Antibody Fv design against a bacterial HicB family antitoxin

The starting design was an antibody Fv modelled against a bacterial type II antitoxin of the HicB family, with its heavy chain over the target's strands and loops and its light-chain CDR3 along a helical surface. All structures were predicted, and each effect on binding was judged computationally from the modelled interface rather than measured.

Target: MPRSTHFPVLIEQDKDGVYIVSCPMFQGCHSYGYTLEEAMENIREAIQACRDEMADISEASTKFIGLRDLELSL

Starting design: VH: EVQLVESGPGLVKPSETLSLTCTVSRFSISGVILTWIRQPPGKGLEWIGGILGSEYPQYSSWAKSRVTISVDTSKNQFSLKLSSVTAADTAVYYCARTGSRGDPPRNWLVLWGQGTLVTVSS VL: DIQMTQSPSSLSASVGDRVTITCQSIKSIGKNLVGWYQQKPGKAPKLLIYEASSLQSGVPSRFSGSGSGTDFTLTISSLQPEDFATYYCAGLRKALYMTTFGQGTKVEIK

Structure prediction before any mutation:
């Protein structure tokens, strides 16, 4: 079985319903799509492009553990 | 129907900051890349950078240290700032935008401003 | 970064001629990432062909594109007076915003 590398993806949606996707492991690694499937395909391609350039790779000393959505009172 | 118009000073002194604004007649930033391209006199086209929405810019490798692209939705504008200019930055500057609703798909530049010449000279 | 090299740098042709312009990338590039722009003197560029062979809306059918791998071609089947211009091939970085342009090919009247 080939080993895989994991890349965290942040998924957002603007007020017009466009999906905006980002990979925080690379500076400037963002894309979008009109469906979630399209956006995920695009960020996969953007991540691969960022890996291939190497110039945009952030050398992080920390591991990604997760995201949490906290609700705070207004 | 969407029109892009570049504006800004035509003459900039060396070492100063070149600042340009693109005004977009029907300003919508959803699902498009707002883009700056330049062309030195008698030479080819050079991509500077683009911005998705108002918060997700990307720049060419030469531009990263000197260029900022930003969006002002209240004024229907996006802007270019290029710091520490030299004579090599003399060019016609174009703003451009990708097609809406992914037609054509990807980042093909469908809409262009008329261009504005910026000369870097003492 | 992608590098695109056009050939020829310039050419002279007569109205009615078939014109062929080539574009070569250093590394193989997906044909869905290659396109062509036209620029007339004093005017902004105009998208002609996207994804190697797809004709942009409003572009006359005498323009066509082909190619794959490292070699791409723009063809004008019967040159018209309004086609005297400079033509640029362009390569996109997959899913990034970047566009890399060739150095241009100037088509002049003979």
């Amino acid at each position: 079985m080939p080993r895989s590398t994991h890349f965290p993806v942040l998924i957002e949606q603007d007020k017009d319903g466009v999906y905006i996707v980002s990979c925080p492991m690379f500076q400037g690694c963002h894309s979008y799509g009109y469906t979630l499937e399209e956006a995920m395909e695009n960020i996969r391609e953007a991540i691969q492009a960022c890996r291939d350039e190497m110039a945009d790779i952030s050398e992080a000393s920390t591991k990604f553990i997760g995201l949490r959505d906290l609700e705070l009172s207004l | 129907e969407v029109q892009l118009v570049e504006s800004g000073p035509g003459l900039v002194k060396p070492s100063e900051t070149l600042s340009l604004t693109c005004t977009v007649s029907r300003f919508s930033i959803s699902g498009v890349i707002l883009t700056w391209i330049r062309q030195p006199p008698g030479k080819g086209l050079e991509w500077i950078g683009g911005i998705l929405g108002s918060e997700y810019p990307q720049y060419s490798s030469w531009a990263k240290s000197r260029v900022t692209i930003s969006v002002d939705t209240s004024k229907n504008q996006f802007s270019l700032k290029l710091s520490s200019v030299t004579a090599a930055d003399t060019a016609v500057y174009y703003c451009a935008r990708t097609g809406s609703r992914g037609d054509p798909p990807r980042n093909w530049l469908v809409l262009w401003g008329q261009g504005t010449l910026v000369t870097v000279s003492s | 970064d992608i590098q695109m090299t056009q050939s020829p740098s310039s050419l002279s042709a007569s109205v009615g001629d078939r014109v062929t312009i080539t574009c070569q990338s250093i590394k193989s590039i997906g044909k869905n990432l290659v396109g062509w722009y036209q620029q007339k003197p004093g005017k902004a560029p105009k998208l002609l062909i996207y994804e190697a062979s797809s004709l942009q809306s409003g572009v006359p059918s005498r323009f066509s594109g082909s190619g794959s791998g490292t070699d791409f071609t723009l063809t004008i089947s019967s040159l018209q007076p309004e086609d005297f211009a400079t033509y640029y091939c362009a390569g996109l970085r997959k899913a990034l915003y970047m566009t890399t342009f060739g150095q241009g090919t100037k088509v002049e009247i003979k």

Numbering is sequential along each chain. H: and L: mark the binder's heavy and light chains, and unprefixed residues belong to the target. The parent is the best design at the time of each trial.

At the start, H:Ser30 hydrogen-bonded to Asp14, H:Ile33 and H:Leu52 lay against Tyr32, and H:Tyr56 reached Glu12, Ile20 and His30. Heavy-chain CDR3 met Tyr34 through its backbone. L:Ala95 and L:Leu96 rested on the helical surface, where L:Arg93 paired with Glu53.

Trial 1. L:p.Leu96Ile, in CDR3, left predicted affinity about level. Leucine had packed against Ala46 and Ala49, whereas isoleucine only grazed Ala46. L:Tyr97 gained contact with His30, which may have offset the loss. The parent stayed.

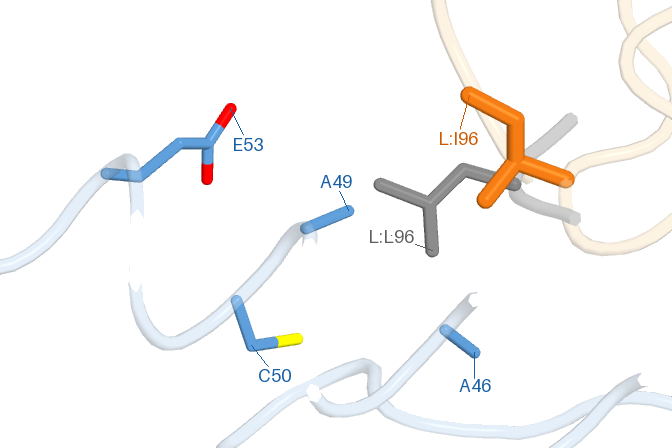
L:p.Leu96Ile near Ala46 and Ala49, with the old side chain gray, the new one orange and target residues blue. In every panel, a dashed line is a polar contact in that particular model; the text goes by what most predictions agree on, which may be fewer bonds.

Trial 2. H:p.Gln58Trp, in CDR2, raised predicted affinity. Glutamine had hydrogen-bonded to the Gly28 backbone. Tryptophan bonded to the His30 backbone and also packed against that residue, suggesting that a broad ring suited this strand. H:Arg101 gained a bond to the Asp16 backbone, and this design became the parent.

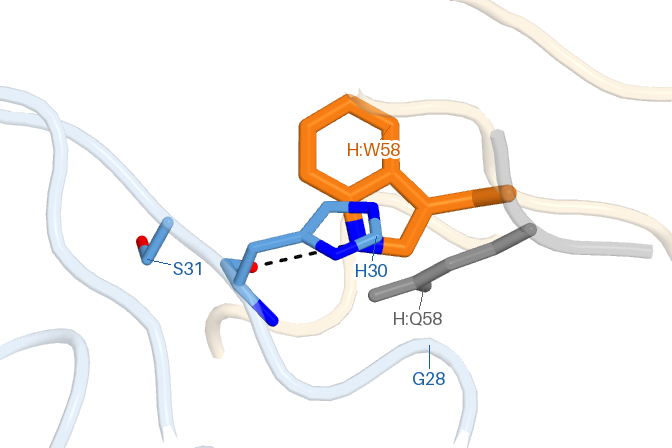
H:p.Gln58Trp beside Gly28, His30 and Ser31.

Trial 3. H:p.Pro57Phe with H:p.Trp58Gln was expected to hurt. Position 57 lost its backbone hydrogen bond to His30, glutamine returned to Gly28, and H:Glu55 came close to the like-charged Glu12. Giving up tryptophan probably contributed, leaving phenylalanine's own effect uncertain. Neither was kept.

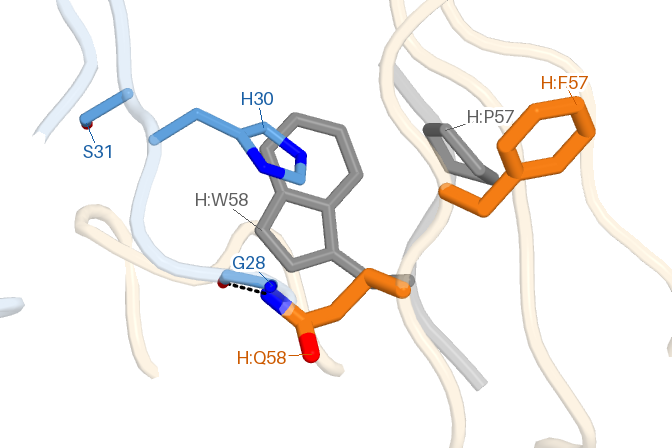
H:p.Trp58Gln and H:p.Pro57Phe near Gly28, His30 and Ser31.

Trial 4. With H:p.Ser30Pro and H:p.Tyr56Val, predicted affinity fell sharply. The CDR1 serine had bonded to Asp14 and Asp16, and the CDR2 tyrosine had bonded to Glu12 while covering Ile20 and His30. Neither replacement offers a hydroxyl, but the variant could not be placed reliably, so the cause remained open. It was discarded.

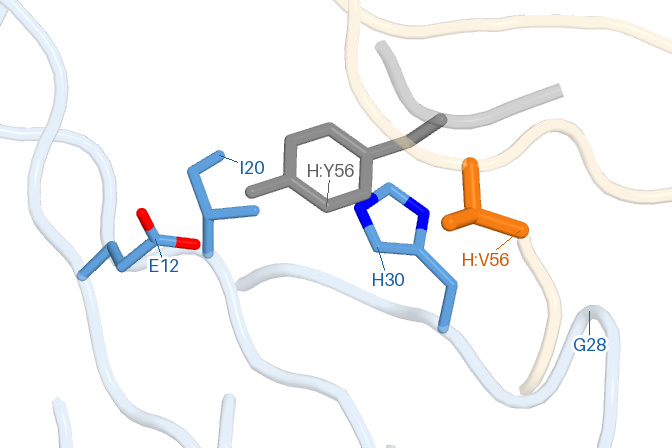
H:p.Tyr56Val with Glu12, Ile20 and His30.

Trial 5. H:p.Trp58Lys, H:p.Arg101Tyr and L:p.Arg93Leu together were expected to hurt badly. They removed side chains that had engaged His30, Asp16 and Glu53, respectively. No trustworthy binding orientation emerged to separate their effects, and the parent stood.

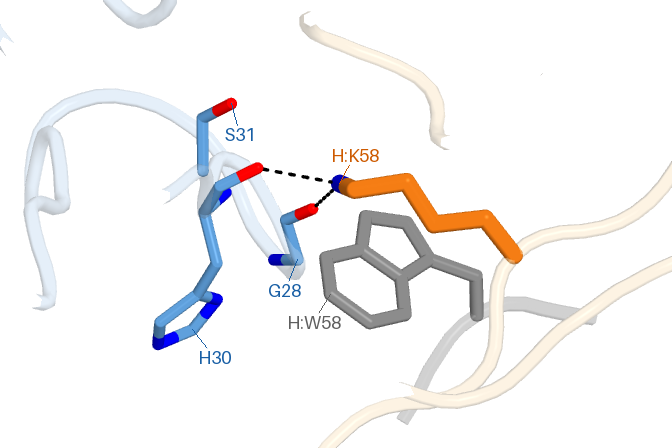
H:p.Trp58Lys near Gly28, His30 and Ser31.

Trial 6. H:p.Arg101Trp, in CDR3, made little difference to predicted affinity. Arginine had touched Asp16 and Tyr34, while tryptophan found no stable partner. A salt bridge appeared between L:Lys31 and Glu41. Either it compensated or arginine had contributed little. The substitution was not kept.

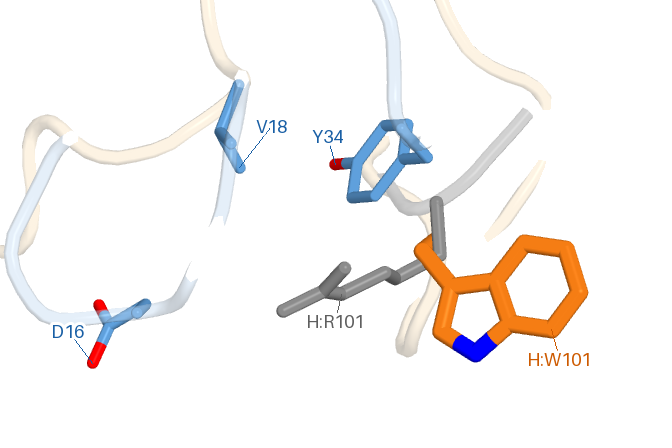
H:p.Arg101Trp near Asp16, Val18 and Tyr34.

Trial 7. After H:p.Asn107Asp and L:p.Arg93Asn, one in each CDR3, predicted affinity rose sharply. H:Asn107 had made no lasting contact, but aspartate hydrogen-bonded to Tyr32 and Tyr34 and packed against the latter. L:Asn93 gave up the Glu53 salt bridge and only brushed Glu45. Elsewhere, H:Trp58 reached Tyr32, and backbone bonds formed from H:Gly31 to Asp14 and from L:Lys94 to Ser31. A carboxylate is a good acceptor for tyrosine hydroxyls, a plausible explanation, although neither substitution was tested alone. Both were carried forward.

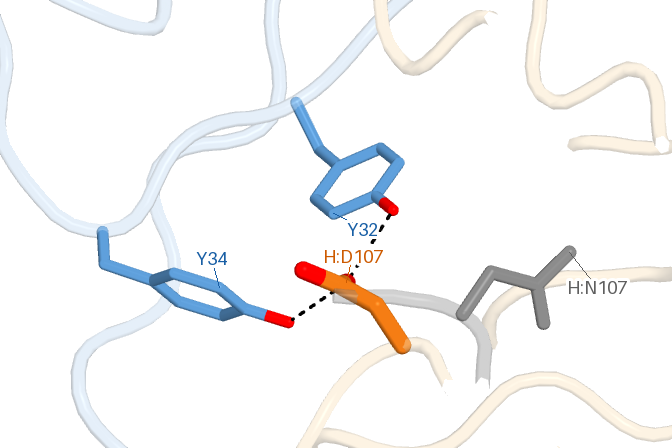
H:p.Asn107Asp with Tyr32 and Tyr34, the old binder overlaid on the new pose.

Trial 8. H:p.Gly31Tyr, in CDR1, brought a large fall in predicted affinity. The ring packed against Asp16, but the backbone bond to Asp14 disappeared, as did the contacts of H:Leu52 with Tyr32 and L:Lys94 with Ser31. Glycine probably allowed a close approach that a bulky side chain prevented, and it was retained.

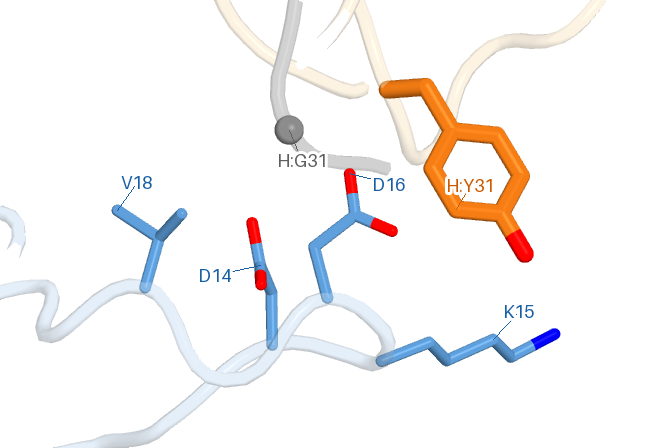
H:p.Gly31Tyr beside Asp14, Lys15 and Asp16.

Trial 9. H:p.Tyr56Thr plus L:p.Ala95Ser was expected to hurt considerably. Threonine still contacted His30 but no longer reached Glu12 or Ile20. Serine kept the Ser31 backbone bond and Asn42 contact while losing Glu45, and L:Leu96 left Ala49. Shortening position 56 was a likely cause, though both chains lost contacts. The pair was dropped.

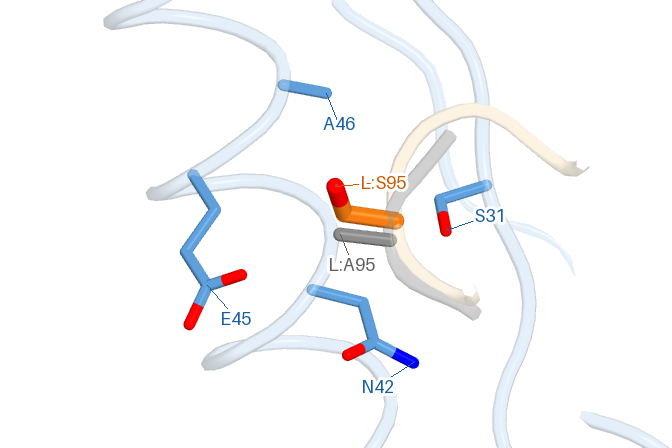
L:p.Ala95Ser among Ser31, Asn42 and Glu45.

Trial 10. Predicted affinity fell with H:p.Ser30Gly. In this parent, serine only skimmed Asp14, Lys15 and Asp16, and glycine still skimmed the first two. So small a contact change did not explain the result, though added loop flexibility might. Serine stayed.

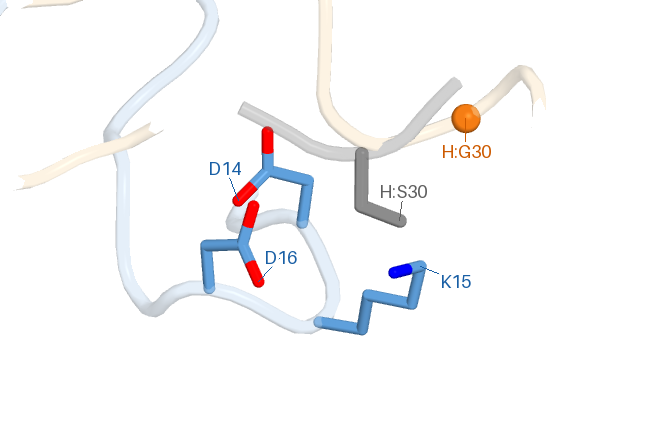
H:p.Ser30Gly beside Asp14, Lys15 and Asp16.

Trial 11. H:p.Asp107Leu and L:p.Asn93Met lowered predicted affinity steeply. Leucine, which cannot accept side-chain hydrogen bonds, lost both Tyr32 and Tyr34. Methionine traded a faint contact with Glu45 for one with Ala49. The supporting contacts gained in trial 7 also vanished, consistent with aspartate having helped seat the binder. Both were rejected.

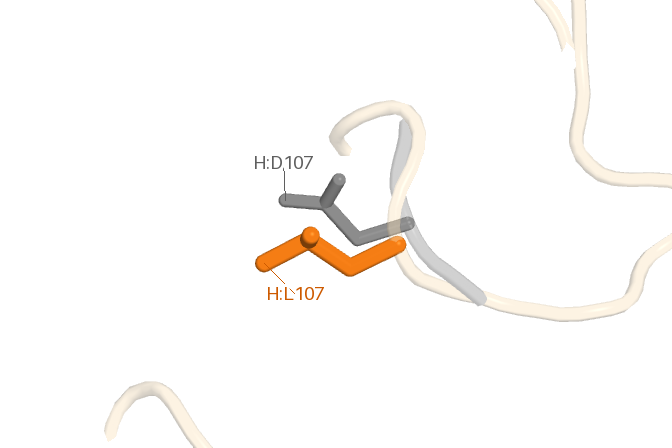
H:p.Asp107Leu with the old binder overlaid on the new pose and no target residue near enough to draw.

Trial 12. The CDR2 combination H:p.Leu52Phe, H:p.Tyr56Asp and H:p.Pro57Gly was expected to hurt greatly. Phenylalanine added Val18 to leucine's contacts with Ile20 and Tyr32, and glycine preserved the backbone bond to His30. Aspartate, however, lost Glu12 and Ile20, and the backbone bonds of H:Gly31 and L:Lys94 broke. A short acid seemed poorly suited to a site beside glutamate, but its effect was not isolated. The parent remained.

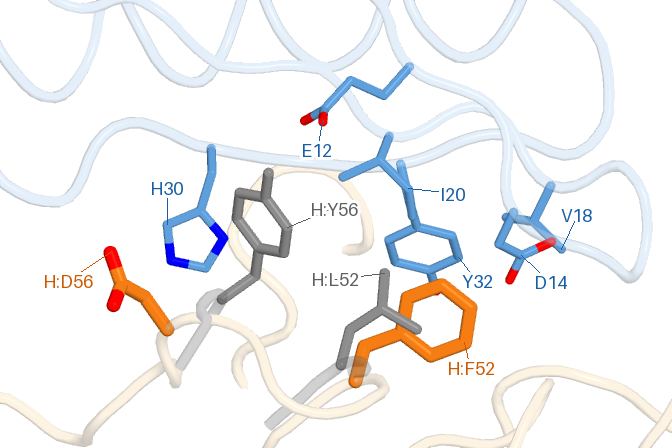
H:p.Leu52Phe and H:p.Tyr56Asp near Glu12, Val18, Ile20, His30 and Tyr32.

Trial 13. H:p.Pro57Thr, L:p.Gly30Lys and L:p.Thr99Leu were together expected to help. Threonine maintained the His30 backbone bond, and L:99 had no steady target contact before or after. In light-chain CDR1, the new lysine formed a salt bridge to Glu45 where glycine had made no contact, and L:Lys31 paired with Glu41. L:Lys94 lost its Ser31 bond but gained packing against Tyr34. Matching the helix's negative charge was the likeliest benefit, though unproven. All three entered the parent.

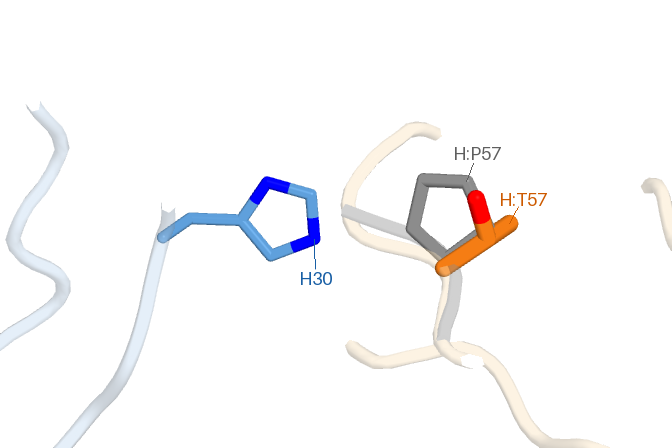
H:p.Pro57Thr beside His30.

Trial 14. H:p.Trp58Tyr left predicted affinity essentially unchanged. Tyrosine still packed against His30, without tryptophan's hydrogen bond or Tyr32 contact. This suggested that an aromatic ring against His30 mattered more than the bond. Tryptophan was kept.

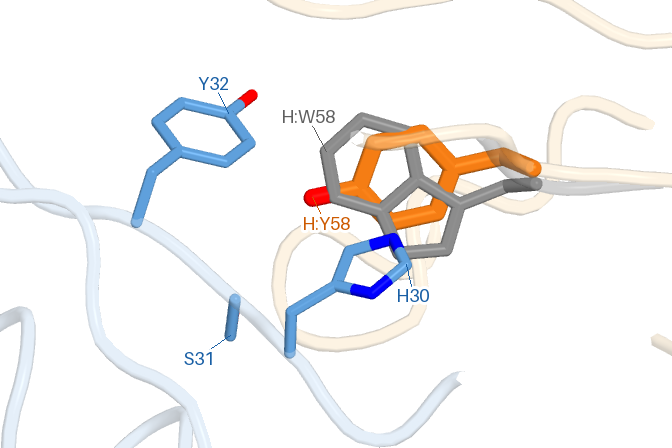
H:p.Trp58Tyr near His30, Ser31 and Tyr32.

Trial 15. Predicted affinity dropped heavily with H:p.Gly31Lys, H:p.Asp107Val and L:p.Lys94Tyr. Like tyrosine earlier, H:Lys31 touched Asp16 but lost the Asp14 bond. Valine only grazed the tyrosines that aspartate had bonded. L:Tyr94 replaced a Glu38 salt bridge with a hydrogen bond and exchanged Tyr34 contact for Asn42. Each change could have cost something, and none was kept.

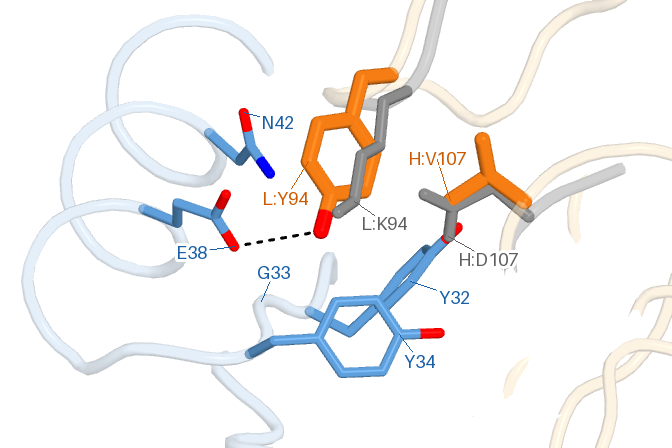
L:p.Lys94Tyr and H:p.Asp107Val around Tyr32, Tyr34, Glu38 and Asn42.

Trial 16. H:p.Leu52Val with L:p.Tyr97Phe was expected to hurt. Valine lost leucine's packing against Ile20 and Tyr32, while phenylalanine stayed on Tyr32. H:Arg101 also lost its salt bridge to Asp16, and L:Lys94 left Tyr34. Insufficient reach at H:52 was a reasonable inference, although the missing hydroxyl at L:97 could have mattered. The parent held.

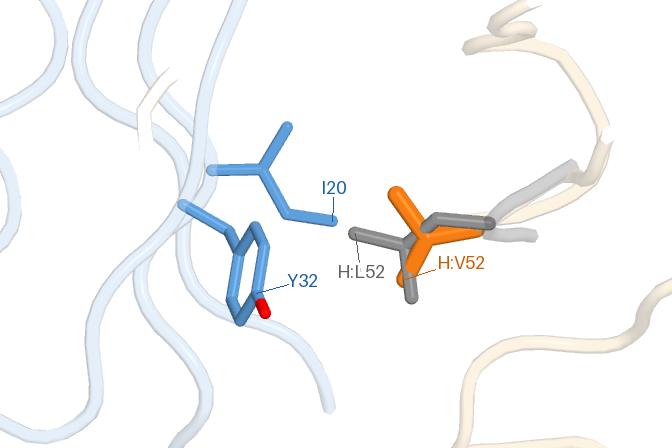
H:p.Leu52Val with Ile20 and Tyr32.

Trial 17. H:p.Trp58Val and L:p.Tyr97Trp caused a large decline in predicted affinity. Valine touched His30 but lost the hydrogen bond and Tyr32 contact. L:Trp97 kept its packing on Tyr32 and added a hydrogen bond, while L:Lys94 left Tyr34. Because H:Tyr58 had shed the same contacts as valine harmlessly, the missing ring or crowding by L:Trp97 seemed more likely responsible. Neither was adopted.

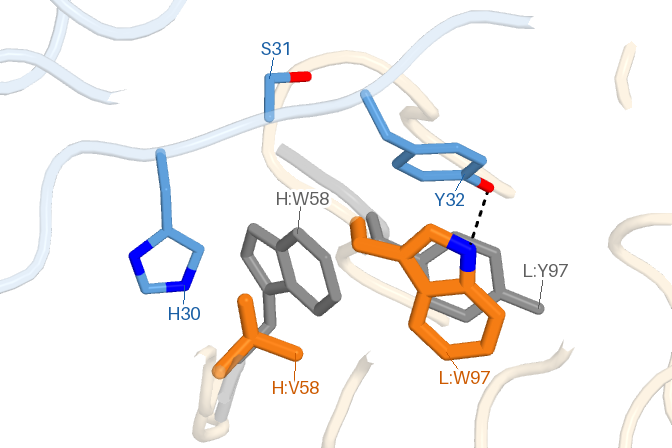
H:p.Trp58Val and L:p.Tyr97Trp around His30, Ser31 and Tyr32.

The best design came from trial 13, with a confidently modelled interface and predicted affinity far above the start. It carried H:p.Pro57Thr, H:p.Gln58Trp, H:p.Asn107Asp, L:p.Gly30Lys, L:p.Arg93Asn and L:p.Thr99Leu.

Final design: VH: EVQLVESGPGLVKPSETLSLTCTVSRFSISGVILTWIRQPPGKGLEWIGGILGSEYTWYSSWAKSRVTISVDTSKNQFSLKLSSVTAADTAVYYCARTGSRGDPPRDWLVLWGQGTLVTVSS VL: DIQMTQSPSSLSASVGDRVTITCQSIKSIKKNLVGWYQQKPGKAPKLLIYEASSLQSGVPSRFSGSGSGTDFTLTISSLQPEDFATYYCAGLNKALYMLTFGQGTKVEIK

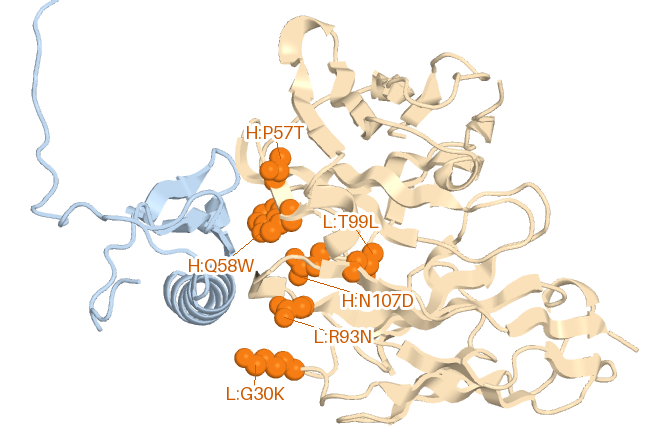
The final complex, with the target pale blue, the binder pale orange and side chains differing from the start as orange spheres.

The predictions favored an interface centered on His30, Tyr32 and Tyr34: tryptophan or tyrosine at H:58 against His30, aspartate at H:107 bonding both tyrosines, and H:Ile33, H:Leu52 and L:Tyr97 packed around Tyr32. They also favored H:Tyr56 spanning Glu12 and Ile20, and H:Ser30 and H:Gly31 beside Asp14. On the helical surface, the preferred design placed lysines at L:30, L:31 and L:94 opposite Glu45, Glu41 and Glu38, with L:Ala95 and L:Leu96 supplying nonpolar packing. The Glu53 salt bridge and the H:Arg101 side chain appeared dispensable where tested. The changes to avoid were bulk at H:31, loss of serine at H:30, shorter side chains at H:52 or H:56, nonaromatic residues at H:58 and hydrophobic residues at H:107, although much of that evidence came from combined substitutions.